Engineer: The target is a nucleotidyltransferase domain-containing protein from an unclassified Nitrospira.

Target sequence: MATPVTTTVDRARLTAIADRLRRDYGAARIILFGSAARDMVTAHSDIDLLVIAETRERFYERAASVLRTVRELSYGLPLAPIVLTAKELQARLDRGDQFMAEVVGTGVDL

Starting nanobody, numbered sequentially along the chain: QVQLVESGGGLVQPGRSLRLSCAASGYDISEYFVAWYRQAPGKQRELVASITSSDRTNYADSVKGRFTISRDNGKNTVYLQMNSLKPEDTAVYYCNVGVSPYWGQGTQVTVSS

Analyst: Every structure here, and every gain, loss or tie, is computed rather than measured.

Engineer: What does Y32R do in the binder's CDR1?

Analyst: The calculation strongly favors it. Tyr32 rests against the target's Gln90, and arginine keeps that contact while adding a salt bridge to Asp94 on the same helix, a plausible source of the gain. Elsewhere, the binder's Tyr27 gains a hydrogen bond to Gln90, while its Ser53 loses its original bonds to Asp94. This candidate becomes the reference.

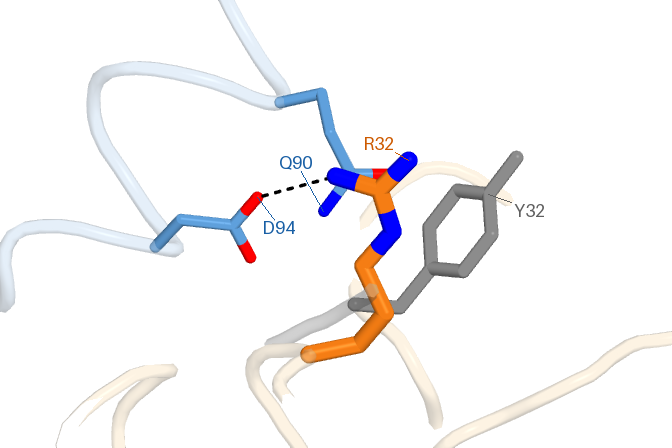
Y32R beside the target's Gln90 and Asp94, with the old side chain gray, the new one orange and target residues blue. The close-ups each come from a single predicted structure, whose polar contacts are dashed; the text goes by what most predictions agree on, which may be fewer bonds.

Engineer: How about S53D, in CDR2?

Analyst: It is expected to help. In the reference, Ser53 bonds to the backbone of the target's Asp94 through both its backbone and its side chain. Aspartate keeps the backbone bond and the packing but loses the side-chain bond, so the contacts do not explain the gain. The reference now carries Y32R+S53D.

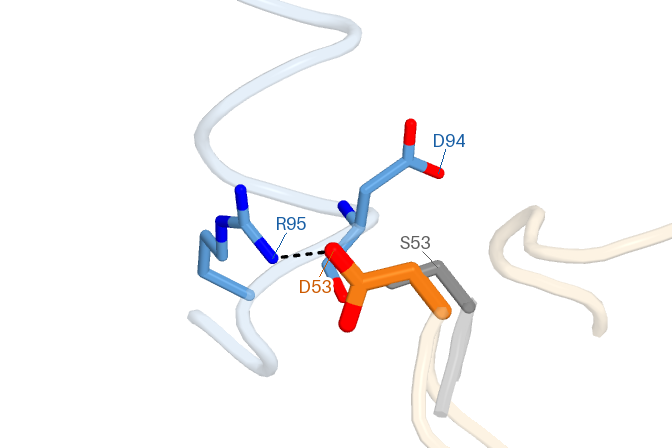
S53D with the target's Asp94 and Arg95.

Engineer: What happens with R32V?

Analyst: That replacement is heavily disfavored. Valine only grazes the target's Asp94, giving up the salt bridge and the contact with Gln90. The binder's Tyr27 and Asp53 also lose their hydrogen bonds, and Asp53 faces the like charge of Asp94. A short, neutral side chain seems unable to hold this patch together, so Arg32 stays.

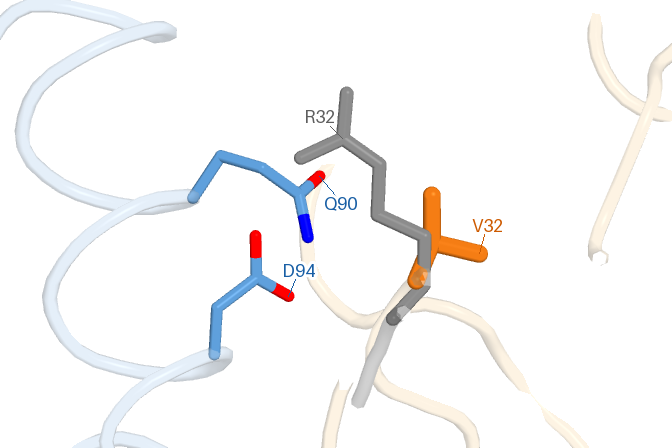
R32V near the target's Gln90 and Asp94.

Engineer: And F33I, next door in CDR1?

Analyst: It is expected to hurt badly. Phe33 lies against the target's Leu93 and Ala101, and its backbone hydrogen-bonds to Asp94. With isoleucine, the binder cannot be placed reliably, so there are no new contacts to interpret. Perhaps a branched side chain cannot cover this nonpolar patch as a flat ring does.

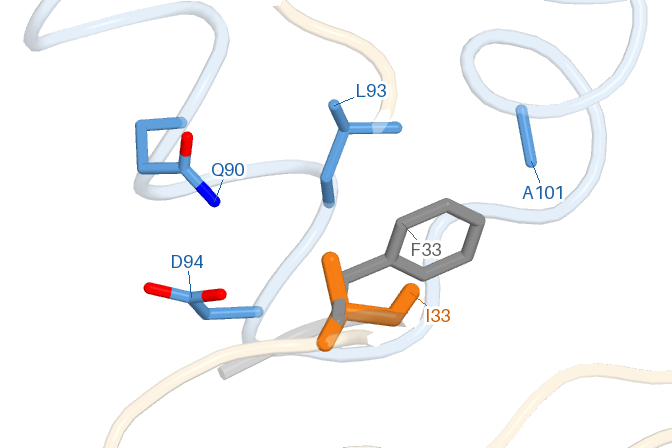
F33I with the target's Gln90, Leu93, Asp94 and Ala101.

Engineer: In CDR3, how does P101E fare?

Analyst: The calculation disfavors it. The binder's Pro101 makes only glancing contact with the target's Arg29 and Asp109. Glutamate leans on Arg29 without forming a salt bridge and brings its negative charge close to Asp109. That repulsion may outweigh the added contact, and proline stays.

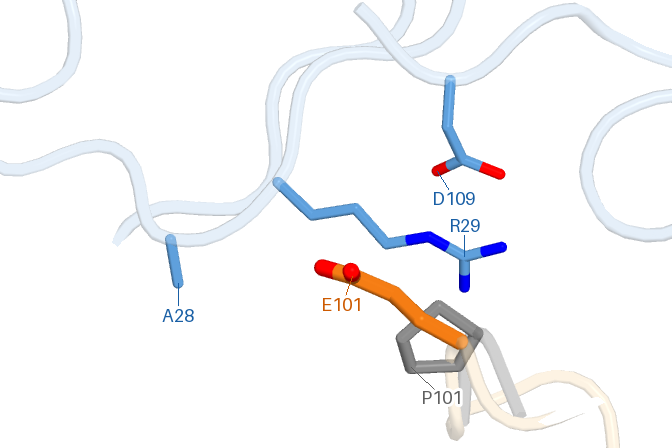
P101E beside the target's Ala28, Arg29 and Asp109.

Engineer: Back in CDR2, what about D53G?

Analyst: This one is expected to hurt. Glycine preserves the backbone bond with the target's Asp94 but has no side chain to rest against it. Since serine and aspartate both make that contact, its loss is a possible cause, as is a looser loop. The reference keeps Asp53.

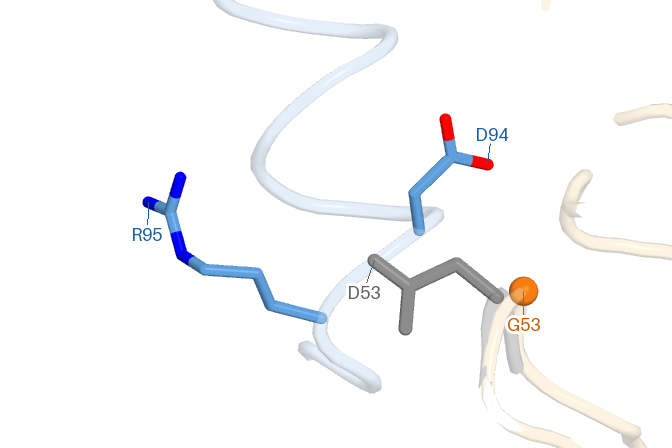
D53G near the target's Asp94 and Arg95.

Engineer: What if the replacement is F33H?

Analyst: The calculation is essentially indifferent. Histidine retains the contact with the target's Leu93 and the backbone bond to Asp94, though it no longer reaches Ala101. Alongside isoleucine, this suggests that a flat ring matters more here than hydrophobicity alone. Phe33 remains in the reference.

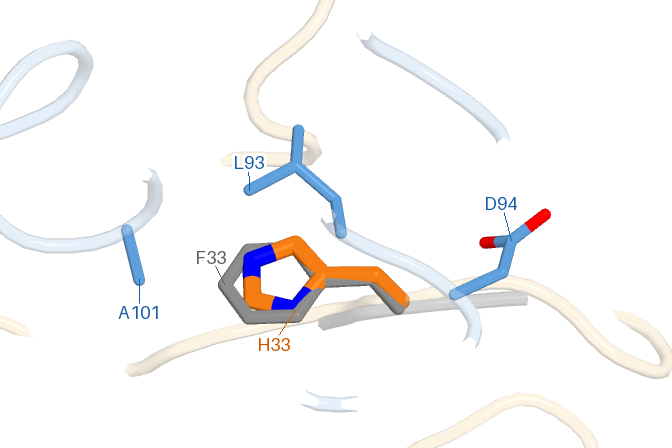
F33H with the target's Leu93, Asp94 and Ala101.

Engineer: How does T52G, in CDR2, compare?

Analyst: It is favored by the calculation. Thr52 only brushes the target's Asp94, Arg95 and Gly96, and glycine brushes just Asp94. The binder's Arg56 now settles against Arg95, while its Arg32 trades the salt bridge and the Gln90 contact for packing against Asp94. Removing the side chain may let the loop sit more comfortably, and the salt bridge appears dispensable. The reference becomes Y32R+T52G+S53D.

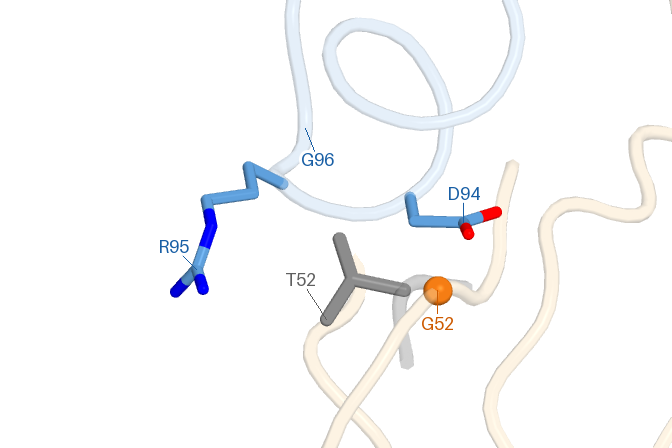
T52G beside the target's Asp94, Arg95 and Gly96.

Engineer: What does F33I do on this new background?

Analyst: Again it is strongly disfavored. Phe33 still covers the target's Leu93 and Ala101 and bonds to Asp94 through its backbone, whereas the isoleucine candidate has no dependable modelled position on the target. The apparent need for a ring persists after the change in CDR2.

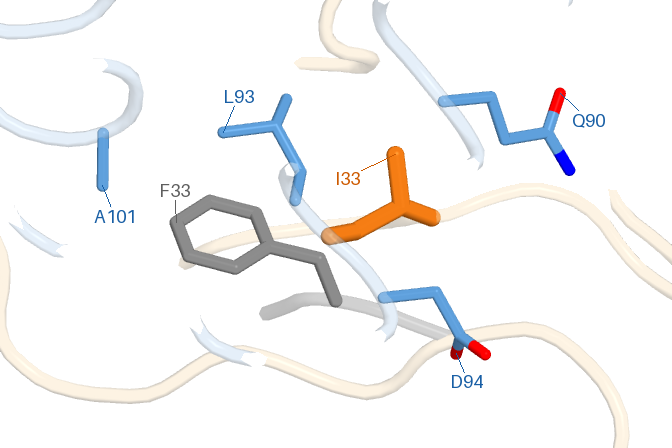
F33I among the target's Gln90, Leu93, Asp94 and Ala101.

Engineer: What comes of G52K?

Analyst: Lysine is expected to hurt. It reaches the target's Gly96, which glycine does not, but its neighbors rearrange. The binder's Arg56 and Asn58 gain hydrogen bonds to the Arg95 backbone and Gln98, respectively, while its Ser50 loses a bond to Gln98, and Asp53 and Arg56 no longer nestle against Arg95. With threonine also trailing glycine, I infer that there is little useful room here. Gly52 stays.

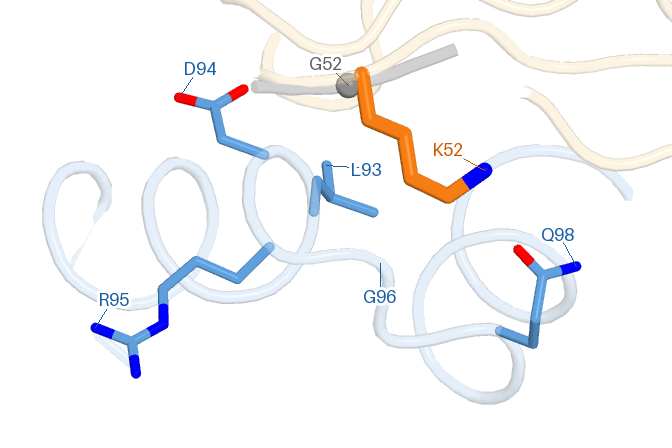
G52K with the target's Leu93, Asp94, Arg95, Gly96 and Gln98.

Engineer: And P101E, now that the reference has Gly52?

Analyst: This time it is about neutral. Where proline skims the target's Arg29 and Asp109, glutamate presses against both and forms a salt bridge with Arg29. It is still near the negative Asp109, and the binder's Arg32 and Asp53 lose their packing against Asp94 and Arg95, respectively. The salt bridge may offset these costs, but proline is retained.

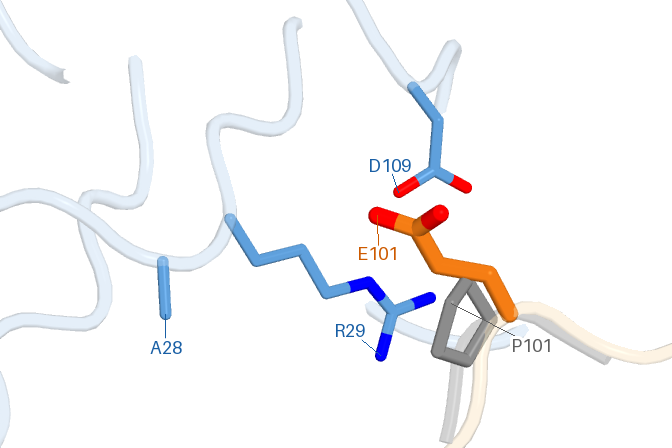
P101E near the target's Ala28, Arg29 and Asp109.

Engineer: What about S50N, in CDR2?

Analyst: It is expected neither to help nor to hurt. Serine and asparagine both hydrogen-bond to the target's Gln98, so either small polar side chain seems adequate. The binder's Arg32 loses its contact with Asp94 at no evident cost. The reference keeps Ser50.

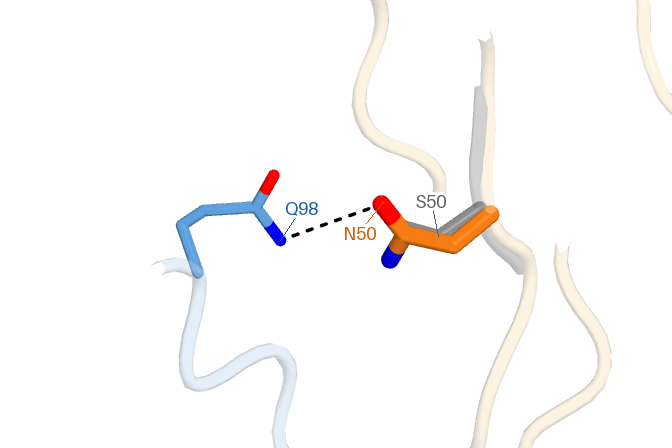
S50N beside the target's Gln98.

Engineer: How does R32D come out?

Analyst: The calculation disfavors it by a wide margin. Arginine lies against the target's Asp94, while aspartate hardly reaches it and carries the same charge. The binder also loses Tyr27's bond to Gln90 and Asp53's contact with Arg95. Taken with tyrosine and valine, this suggests that both reach and positive charge suit position 32, so arginine stays.

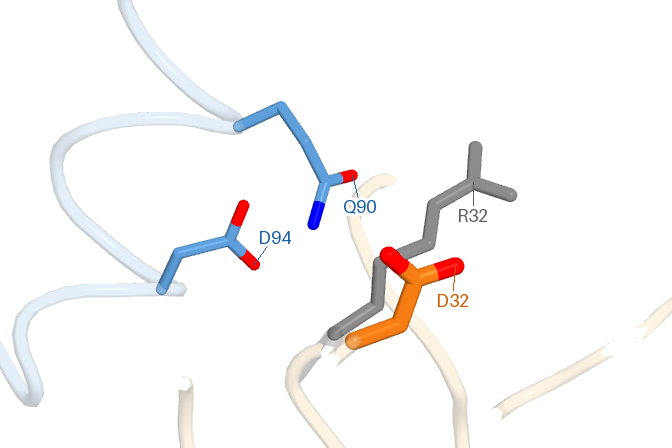
R32D with the target's Gln90 and Asp94.

Engineer: Does V97L, in CDR3, change anything?

Analyst: The prediction is about level with the reference. Valine and leucine both make only marginal contact with the target's Leu93, so the extra carbon apparently finds nothing to fill. The binder's Arg32 again slips off Asp94, and Val97 is kept.

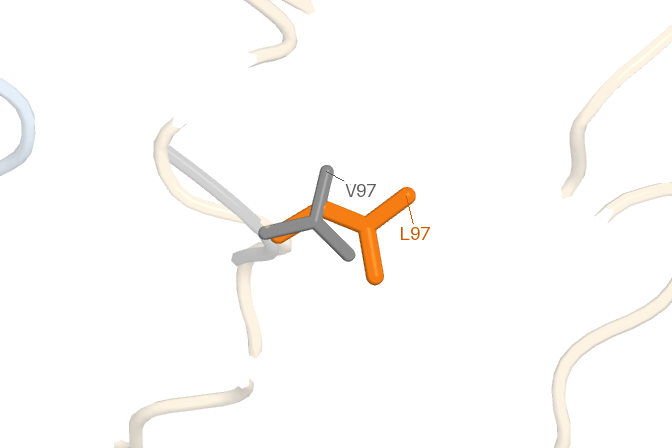
V97L, with no target residue close enough to be drawn.

Engineer: And its neighbor, with G98R?

Analyst: That is expected to hurt a great deal. The backbone of Gly98 hydrogen-bonds to the target's Arg29, but arginine loses this bond and scarcely meets that residue. The binder's Val99 also leaves Gln90, although its Arg56 gains a bond to the Arg95 backbone. A bulky, positive side chain probably prevents the loop's close approach to Arg29. Glycine stays.

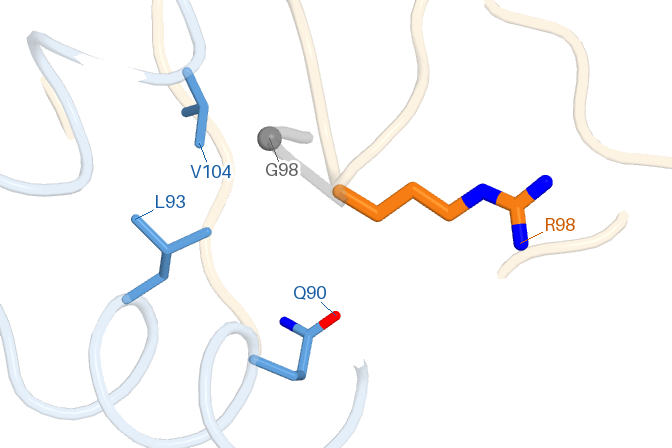
G98R with the target's Gln90, Leu93 and Val104.

Engineer: What is the effect of R56K, in CDR2?

Analyst: It is neither favored nor disfavored. Arg56 lies against the target's Arg95 despite their like charges. Lysine hydrogen-bonds to that residue's backbone instead, while the binder's Asp53 loses its contact with Arg95. These changes seem to cancel, and Arg56 remains.

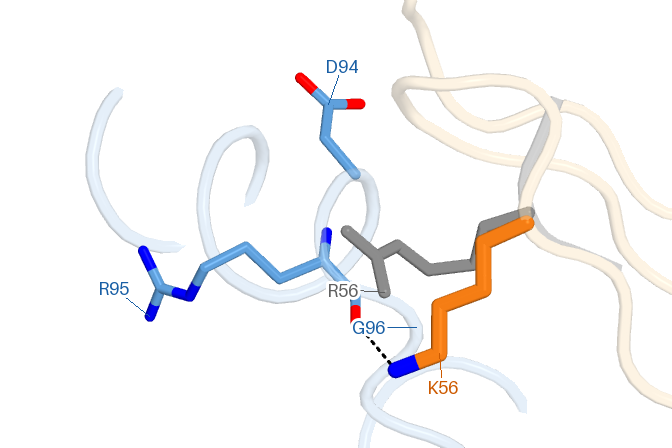
R56K near the target's Asp94, Arg95 and Gly96.

Engineer: Which design is best overall?

Analyst: The one carrying Y32R+T52G+S53D, which the calculation strongly favors over the start and models with a confident interface.

Final sequence: QVQLVESGGGLVQPGRSLRLSCAASGYDISERFVAWYRQAPGKQRELVASIGDSDRTNYADSVKGRFTISRDNGKNTVYLQMNSLKPEDTAVYYCNVGVSPYWGQGTQVTVSS

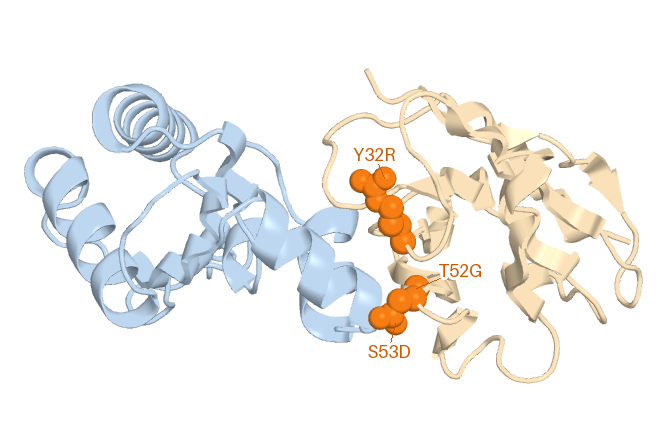
The whole final complex, with the target pale blue, the binder pale orange and side chains that differ from the start as orange spheres.

Engineer: So what does this target want from a binder?

Analyst: The predictions favor a binder that fits closely around the target's helical stretch from Leu89 to Arg95. They prefer a long, positive side chain at binder position 32, beside the target's Asp94, even without a lasting salt bridge. Position 33 does best with a flat ring, phenylalanine or histidine, over the target's Leu93.

In CDR2, they favor glycine at 52 and aspartate at 53, whose backbone bonds to Asp94. Position 50 accepts serine or asparagine facing the target's Gln98, and position 56 accepts arginine or lysine. In CDR3, glycine at 98 suits the backbone bond to the target's Arg29.

The binder's Tyr27 and Val99 also meet the helix, and its framework residues Tyr37, Arg45, Leu47 and Trp103 contact the target between Ala101 and Thr106, though none of these is varied here.

The predictions argue against valine or aspartate at binder position 32, isoleucine at 33, lysine at 52, glycine at 53 and arginine at 98. Glutamate at 101, where the target presents both charges, is neutral at best.